# Design review: a minibinder for a fungal plant basic secretory protein

A methionine on one of the target's helices marked this site, its flexible, nonpolar side chain lying among leucines, a valine and a phenylalanine, near a strand available for backbone pairing. The target was a plant basic secretory protein from Agaricomycetes, possibly a single domain of it.

Target sequence: MNVQNVLLVLRPMPGVAYTTGSRTHKEIHFSVNHIQKSAARAKAEILGVLTHEMVHCFQYNAKGTCPGGLIEGIADWVRLNSGLAPPLWKRGKGNKWDGGYDTTAFFLAWIEEQCGKGTIYQLNAAMNDRPYLESLFQDLTGSSVHELWRLYKLDAASETS

Starting 64-residue minibinder: MSESELRIRLKSADPELSPEIERLAREVFAETPERLARGSREHPGLFERLASRASGRVRVSFER

Predicted complex (target, then binder):
């Protein structure tokens, strides 16, 4: 079933934002407190956060079995590729490939650089109505996710020298 | 025959929401479908359904 409705709710709440709802009717709840804290960057931050949450409306989740860090990382990978990364995001941070958000987003971006445009699309497509399998990375790239992460971390470390 | 439409609706649930933040949020919400459509064209397959909807049948509205 296709998404038919997205309701964007602005309200006082902790955190930044979240997405909920059915397959056809999604809700994105967005913290006005976060907008207020963003000050001069408010427009860019709203755009970036909404880009992230709109990805959640359409991305596949492997029947609920996709690692949460990969779910969040794909959404932030789209935000990153849209030029909407906030200034504090840095490549190479984190100690787990599926740590999520910017940690995973930069790792996925590196994978696309190494393996070609469309690799993350293929990863998302493989999670349509199918359980998550770590072997997906091997199948799509020729390398395990752990080897890819090791190589990425080495590459990111050389960048800061 | 009527085609499916993607509706994006904005609702404020903060009675103290400043008019400036409301205006900014409305502006950004109106831009979101177009920005996702561009991203989908650059990274095909992730948002192909949204790209099709953003170019033709996306309606943005505000609720009070």
């Amino acid at each position: 079933m296709n998404v038919q409705n997205v309701l964007l709710v602005l309200r006082p709440m902790p955190g930044v934002a979240y997405t909920t709802g059915s397959r056809t009717h999604k809700e994105i709840h967005f913290s006005v407190n976060h907008i207020q804290k963003s000050a001069a960057r408010a427009k860019a931050e709203i755009l970036g956060v909404l880009t992230h949450e709109m990805v959640h409306c359409f991305q596949y989740n492997a029947k609920g079995t996709c690692p949460g860090g990969l779910i969040e990382g794909i959404a932030d990978w789209v935000r990153l590729n849209s030029g909407l990364a906030p200034p504090l995001w840095k490549r190479g941070k984190g100690n787990k490939w599926d740590g999520g958000y910017d940690t995973t987003a930069f790792f996925l971006a590196w994978i696309e650089e190494q393996c070609g445009k469309g690799t993350i699309y293929q990863l998302n497509a493989a999670m349509n109505d199918r359980p998550y399998l770590e072997s997906l990375f091997q199948d799509l790239t020729g390398s395990s996710v752990h080897e890819l992460w090791r190589l990425y971390k080495l590459d990111a470390a050389s960048e800061t020298s | 025959m009527s085609e499916s439409e993607l509706r994006i609706r904005l609702k404020s649930a903060d009675p103290e929401l400043s008019p400036e933040i409301e205006r900014l949020a409305r502006e950004v919400f109106a831009e979101t479908p177009e920005r996702l459509a561009r991203g989908s064209r650059e990274h095909p397959g992730l948002f192909e359904r949204l790209a099709s909807r953003a170019s033709g049948r996306v309606r943005v509205s505000f609720e009070r």

All structures and outcomes here were predicted by computation, and none was checked by experiment. In the starting model, the binder's first strand paired with the target's backbone from Gln4 to Leu10. Its first helix lay against the target's Ile35, Lys43, Leu47 and Met54, and the following loop reached the target's Phe58 and Asn124. Each candidate was made by mutating the current lead, initially the starting binder, and was compared with it.

## Candidate 1

Mutating lysine 11 to glutamate and leucine 36 to glutamate probably impaired binding severely, according to the model. The binder's Lys11 had formed backbone hydrogen bonds with the target's Leu8 and Leu10, and its Leu36 had rested on the target's Met54. The mutant could not be placed reliably. A charge beside methionine was a plausible liability, but neither mutation was tested alone, and both were dropped.

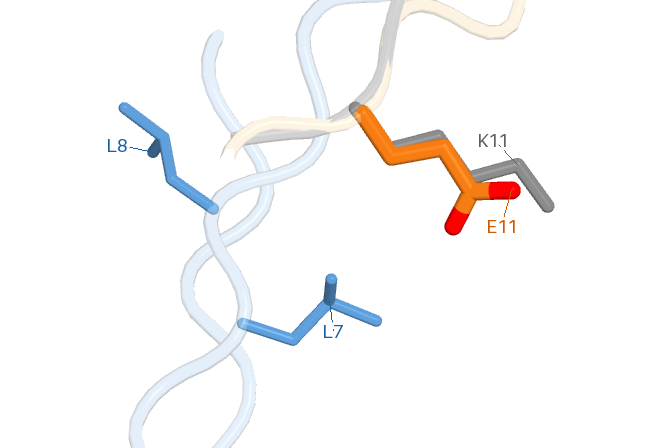
Binder lysine 11 to glutamate, with the old side chain gray, the new one orange and the target's Leu7 and Leu8 blue. Each close-up shows one of several predicted models, with close polar atoms joined by dashes; the text goes by what most predictions agree on, which may be fewer bonds.

## Candidate 2

With leucine 6 to tyrosine and glutamate 42 to serine, the binder was predicted to bind less readily. Its Leu6 had touched the target's Val3 and Gln4, whereas the larger tyrosine reached Gln4, Val6, Met54 and Phe58. Binder position 42, previously without a steady partner, gained a backbone hydrogen bond to the target's Lys117, while the binder's Leu46 lost the target's Asn124. These contacts, mostly gains, did not explain the decline. The current lead stood.

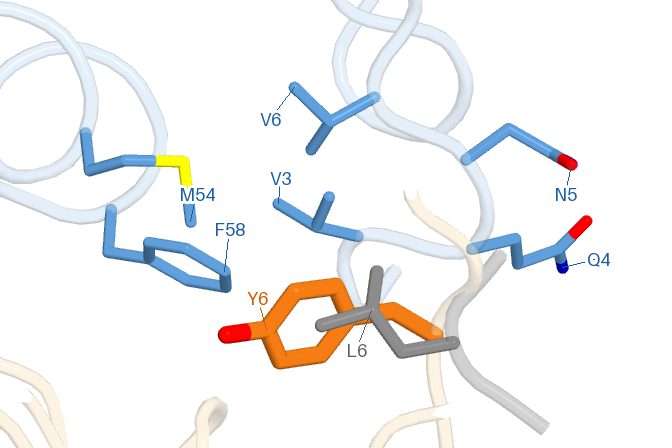
Binder leucine 6 to tyrosine, with the target's Val3, Gln4, Asn5, Val6, Met54 and Phe58.

## Candidate 3

Lysine 11 to glutamate with phenylalanine 29 to tyrosine was evaluated for binding, and the computed call was strongly unfavorable. The binder's Lys11 had paired with the target's strand, and its Phe29 had leaned on the target's Leu8; afterward, no dependable arrangement emerged. The glutamate shared with candidate 1 drew suspicion, although a tyrosine hydroxyl in nonpolar surroundings could also have been costly. Neither was kept.

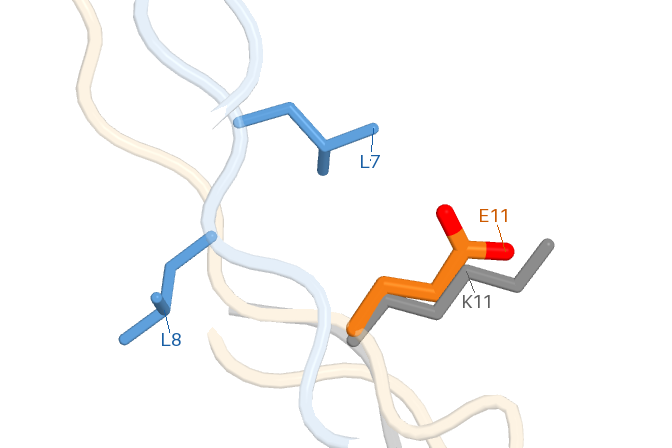
Binder lysine 11 to glutamate, beside the target's Leu7 and Leu8.

## Candidate 4

For leucine 10 to aspartate and proline 44 to isoleucine, the model expected binding to fall sharply. The binder's Leu10 had nestled against the target's Leu8 and Leu10, while its Pro44 only grazed the target's Tyr121. The mutant's placement was uncertain, and it was discarded. Burying a carboxylate among leucines seemed the likelier cause, though losing the proline could also have loosened the loop.

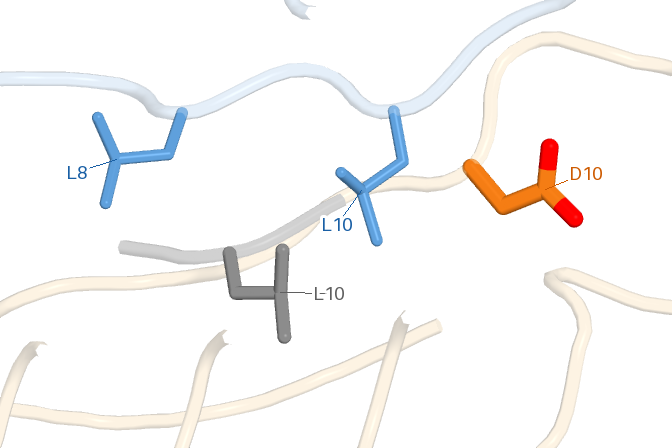
Binder leucine 10 to aspartate, overlaid on the earlier design's pose, with the target's Leu8 and Leu10.

## Candidate 5

The change was leucine 10 to valine with aspartate 14 to leucine, and the predicted hold on the target was looser. The binder's Leu10 had met the target's strand leucines, and its Asp14 had lain against the target's Pro12. The model could not settle on a new complex, leaving the cause open. Aspartate often stabilizes turns, a role leucine might have filled poorly. The pair was set aside.

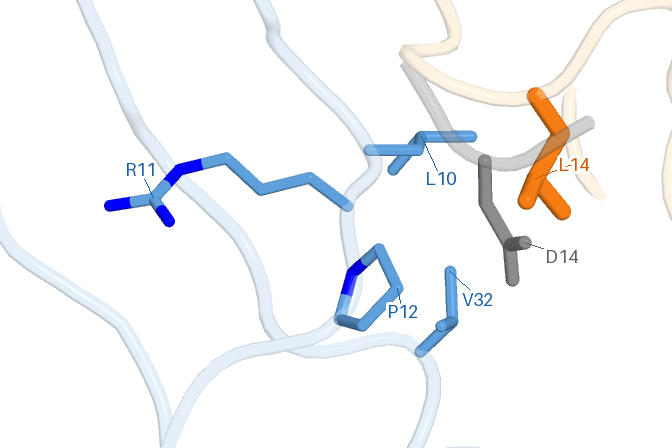
Binder aspartate 14 to leucine, with the target's Leu10, Arg11, Pro12 and Val32.

## Candidate 6

Arginine 7 to leucine with lysine 11 to asparagine probably weakened binding greatly, as modelled. Both binder residues had made backbone hydrogen bonds, Arg7 with the target's Gln4 and Val6, and Lys11 with its Leu8 and Leu10. No trustworthy docking remained. Side chains influence whether a backbone stays extended, so asparagine's low preference for strands may have contributed. The starting binder remained the current lead.

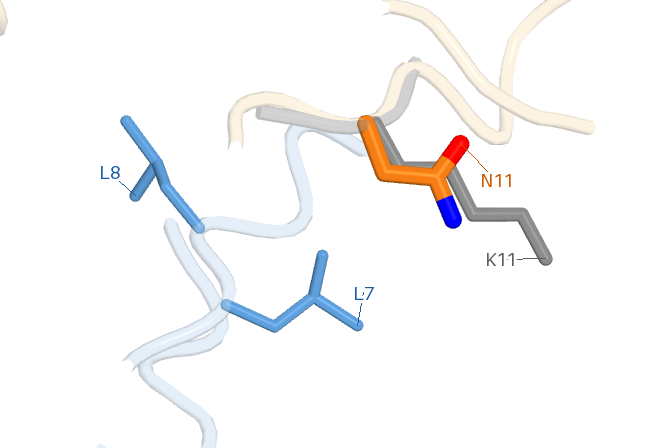
Binder lysine 11 to asparagine, near the target's Leu7 and Leu8.

## Candidate 7

Carrying isoleucine 21 to valine and valine 28 to alanine, the binder was predicted to bind more readily. In its first helix, position 21 kept the target's Ile35 but released Gln36, and position 28 kept the target's Ile46 and Leu47 but released Lys43. The binder's Ala25 gained the target's Leu10, while its Arg35 lost the target's Leu47. Smaller side chains may have let the helix seat more closely. Both mutations entered the current lead.

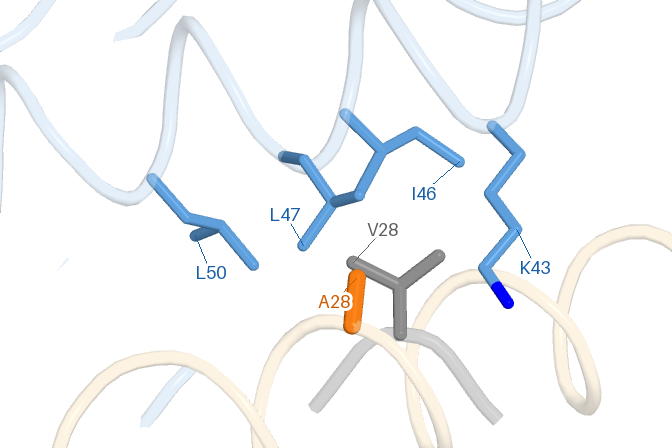
Binder valine 28 to alanine, with the target's Lys43, Ile46, Leu47 and Leu50.

## Candidate 8

Leucine 24 to glutamine was assessed, and the predicted effect on binding was neutral. The binder's leucine had lain along the target's Lys43, whereas glutamine only brushed Ala42, Lys43 and Ile46. That nonpolar contact apparently contributed little. The mutation was not retained.

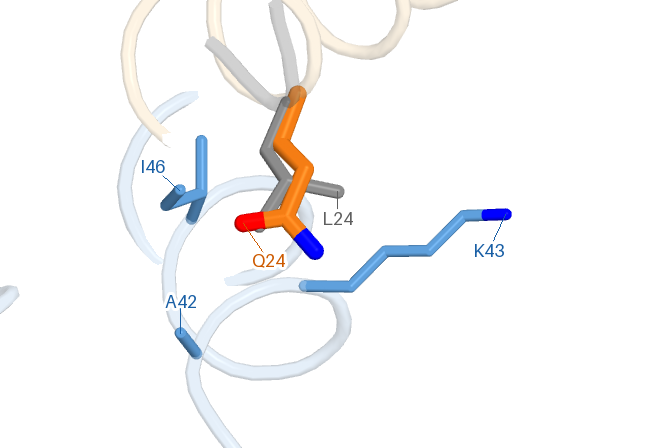
Binder leucine 24 to glutamine, with the target's Ala42, Lys43 and Ile46.

## Candidate 9

For leucine 10 to valine and serine 12 to valine, the model expected binding to rise. Binder position 10 kept the target's Leu8 but gave up its Leu10, which binder position 12 skimmed both before and after. Elsewhere, the binder's Ile8 and Phe29 gained the target's Leu8 and Phe30, respectively, and its His43 lost the target's Lys117 and Tyr121.

Valine favors an extended backbone, so the pair may have steadied the pairing strand. Both joined the current lead. Since candidate 5 also carried Val10, its decline now pointed tentatively toward the mutation at position 14.

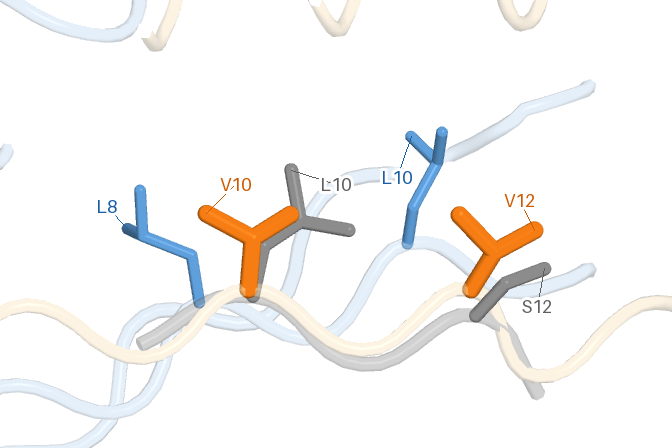
Binder leucine 10 to valine and serine 12 to valine, with the target's Leu8 and Leu10.

## Candidate 10

Changing leucine 17 to aspartate and serine 52 to alanine loosened the binder's predicted hold. Its Leu17 had covered the target's Leu10 and Val32, but aspartate found no lasting partner, and the nearby binder residue Asp14 lost the target's Pro12. Binder position 52 had no steady contact in either form, so uncovering the nonpolar patch seemed the better explanation. Neither mutation advanced.

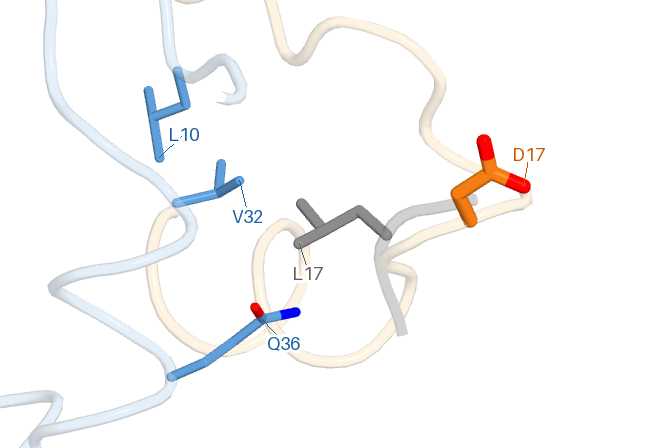
Binder leucine 17 to aspartate, with the target's Leu10, Val32 and Gln36.

## Candidate 11

Arginine 7 to serine with leucine 50 to phenylalanine probably impaired binding, by the model's estimate. The binder's Ser7 preserved the backbone bonds to the target's Gln4 and Val6, and its Phe50 still met the target's Phe58. Contacts elsewhere with the target's Met1, Asn5 and Phe30 disappeared, while the binder's Phe47 gained the target's Val55 and Val78. This exchange offered no clear cause, and the current lead stayed.

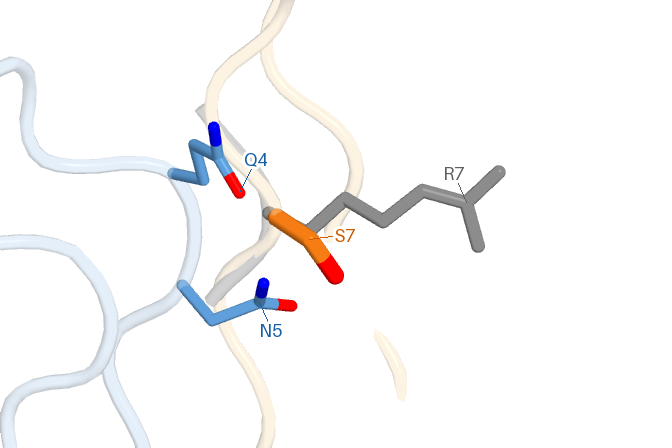
Binder arginine 7 to serine, beside the target's Gln4 and Asn5.

## Candidate 12

With isoleucine 8 to leucine, the binder was expected to bind more readily. This strand side chain moved from the target's Leu8 to its Val6. The binder's Leu24, Ala25 and Phe29 gained the target's Lys43, Leu10 and Val6, respectively, although the losses included the salt bridge from the binder's Glu27 to the target's Lys43.

Leucine has the same size as isoleucine but branches farther from the backbone, which may have let strand and helix fit together better against the target. The gain belonged to this mutation alone, and it entered the current lead.

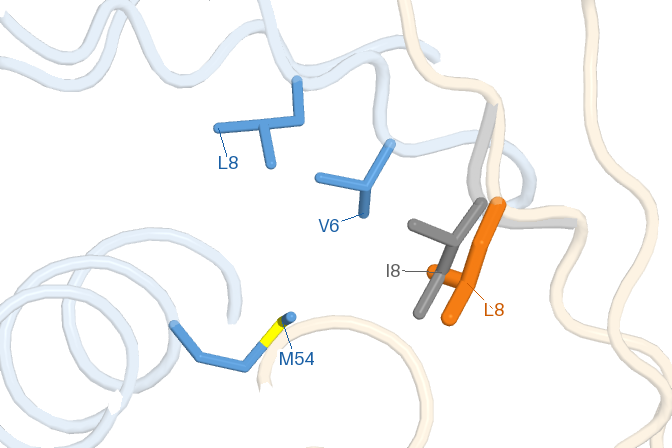
Binder isoleucine 8 to leucine, with the target's Val6, Leu8 and Met54.

## Candidate 13

Threonine 32 to leucine was evaluated for binding, and the computed call was neutral. The side chain shifted from the target's Met54 to Leu50 and Thr51. The binder's Phe29 and Pro33 also left the methionine, while its Glu31 gained a salt bridge to the target's Lys43. Gains and losses may have cancelled, and threonine was retained.

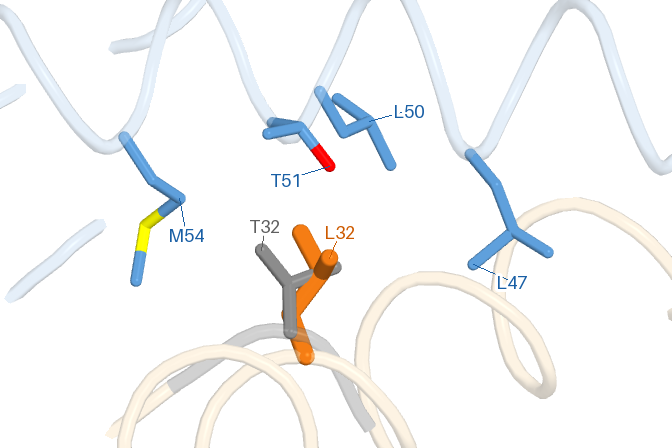
Binder threonine 32 to leucine, with the target's Leu47, Leu50, Thr51 and Met54.

## Candidate 14

For arginine 9 to glutamine and glutamate 48 to leucine, the model expected binding to hold. Binder position 9 maintained its backbone bonds with the target's Val6 and Leu8, trading contact with Leu7 for a hydrogen bond to Asn5. Binder position 48 went from grazing the target's Tyr60 to resting on Phe58, but the binder's Phe47 lost the target's Val55 and Phe58. One nonpolar group seemingly substituted for another. Neither mutation was adopted.

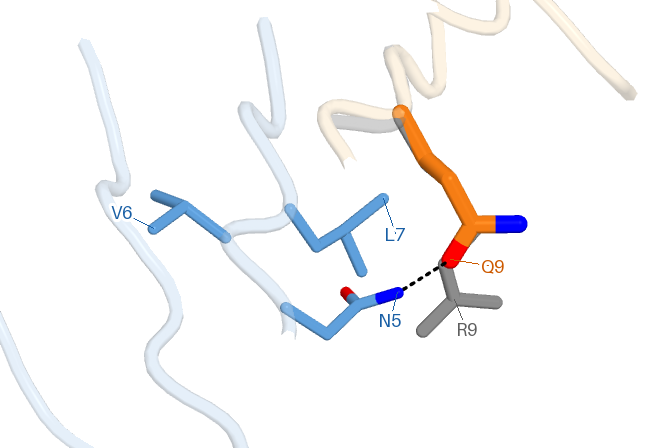
Binder arginine 9 to glutamine, with the target's Asn5, Val6 and Leu7.

## Candidate 15

The change was alanine 51 to proline with arginine 53 to tyrosine, and the modelled hold was neither tighter nor looser. The binder's Arg53 had hydrogen-bonded to the backbone of the target's Val3; tyrosine made no persistent contact, nor did either residue at binder position 51. That bond therefore looked dispensable. The current lead was unchanged.

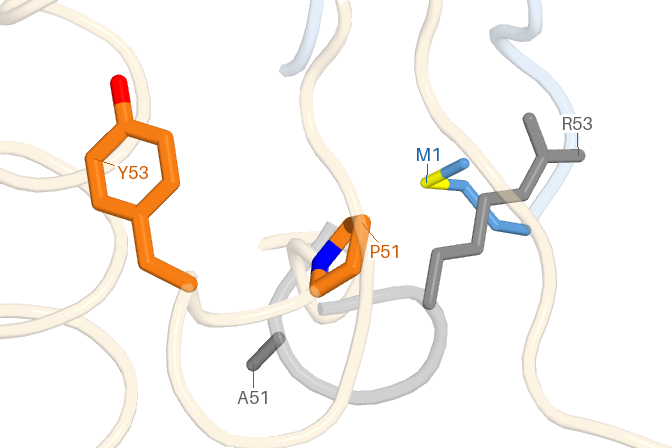
Binder arginine 53 to tyrosine and alanine 51 to proline, with the old binder overlaid on the new pose and the target's Met1 drawn.

## Candidate 16

Alanine 13 to leucine probably made no difference to predicted binding. This binder loop residue kept its backbone bond with the target's Leu10 and added contacts with Val9 and Arg11. The extra surface may have been too exposed to help, and alanine stayed.

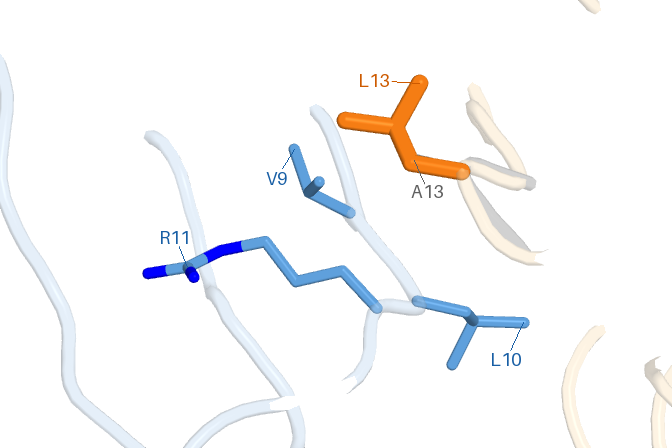
Binder alanine 13 to leucine, with the target's Val9, Leu10 and Arg11.

## Candidate 17

Given threonine 32 to leucine and alanine 51 to proline, the binder was predicted to bind less readily. Its Leu32 added the target's Leu50 to the existing Met54 contact, but the binder's Phe29 and Pro33 again lost that methionine. Binder position 51 still had no steady partner. Each mutation had appeared in a neutral candidate, so repacking around the methionine and a proline in the second helix may have been tolerable only separately. The pair was dropped.

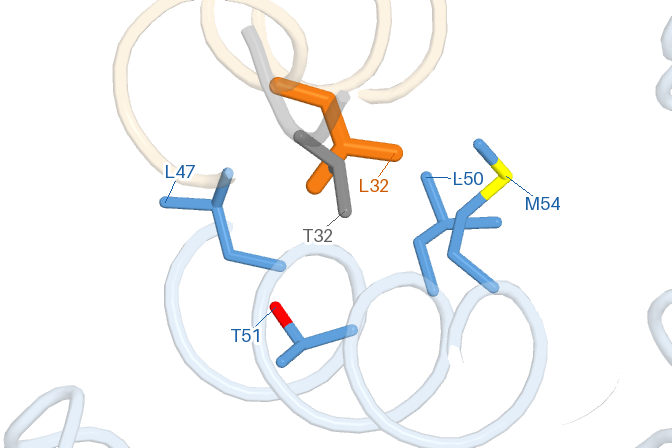
Binder threonine 32 to leucine, among the target's Leu47, Leu50, Thr51 and Met54.

## Candidate 18

Phenylalanine 29 to leucine with leucine 46 to glycine was assessed, and the binding prediction was neutral. The binder's Phe29 had spanned the target's Val6, Leu8, Leu50 and Met54, whereas leucine reached only Leu8. Binder position 46 exchanged side-chain contact with the target's Tyr121 and Asn124 for a backbone hydrogen bond to Asn124. The binder's Thr32 picked up the target's Leu50, perhaps partly compensating for the missing ring. The current lead stood.

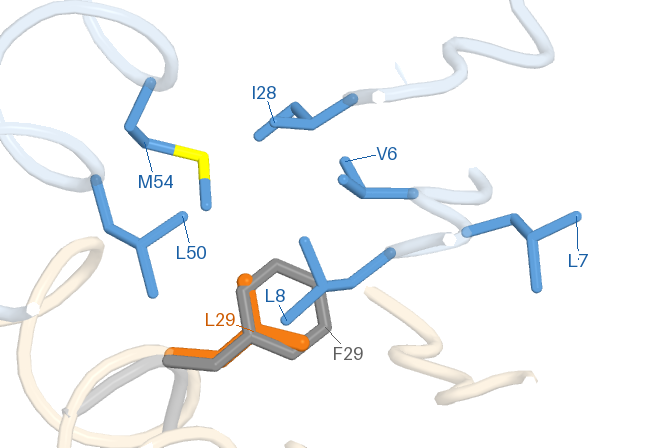
Binder phenylalanine 29 to leucine, with the target's Val6, Leu7, Leu8, Ile28, Leu50 and Met54.

## Candidate 19

For leucine 46 to glycine alone, the model expected binding to stay level. Where leucine had rested against the target's Tyr121 and Asn124, glycine made only glancing contact with Tyr60 and Asn124. The binder's Thr32 and Phe47 gained the target's Leu50 and Gln59, respectively, as in candidate 18, so those shifts did not require mutating position 29. The leucine side chain appeared unnecessary, but removing it offered no advantage, and it was kept.

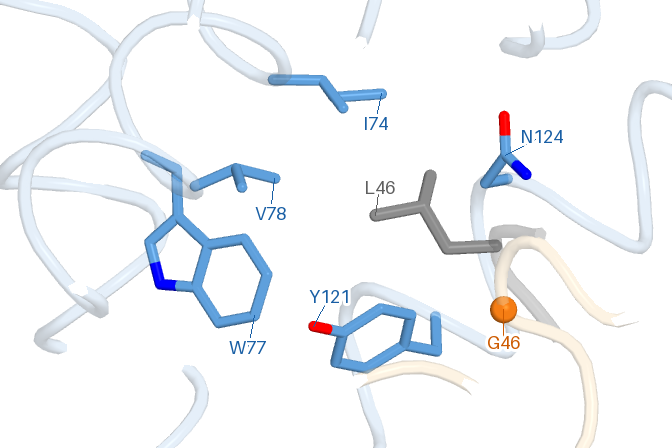
Binder leucine 46 to glycine, with the target's Ile74, Trp77, Val78, Tyr121 and Asn124.

## The resulting design

Candidate 12 was the best overall, with a confidently modelled interface and far better predicted binding than the start. It carried isoleucine 8 to leucine, leucine 10 to valine, serine 12 to valine, isoleucine 21 to valine and valine 28 to alanine.

Final sequence: MSESELRLRVKVADPELSPEVERLAREAFAETPERLARGSREHPGLFERLASRASGRVRVSFER

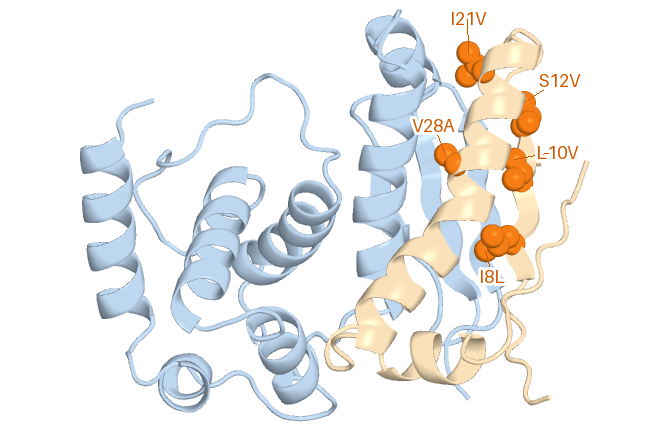
The whole final complex, with the target pale blue, the binder pale orange and the side chains that differ from the start as orange spheres.

## What the predictions favored

The predictions favored a binder strand whose positions 7, 9, 11 and 13 made backbone hydrogen bonds along the target's Gln4, Val6, Leu8 and Leu10. Between them, the preferred side chains were nonpolar: leucine at 8 and valines, tested together, at 10 and 12. Along the binder's first helix, the smaller pair Val21 and Ala28 suited the target's Ile35 and Leu47.

The favored design also covered the target's Leu10 and Val32 with binder Leu17, its Met54 with binder Phe29, Thr32, Pro33 and Leu36, and its Phe58 with binder Leu6, Phe47 and Leu50. Binder positions 9, 13, 24, 46, 48 and 53 tolerated the substitutions tried, and position 29 tolerated leucine.

The predictions argued against acidic residues at the nonpolar binder positions 10, 17 and 36, and for caution in replacing the binder's Arg7, Lys11 or Asp14, although all of that evidence came from paired mutations. Candidates with larger aromatics at binder position 6, 29 or 50 also fared worse, as did Leu32 combined with Pro51. Added contacts alone were a poor guide: the predicted gains came from modest changes in size and branching, each leaving a nonpolar side chain on the pairing strand or the helix beside it.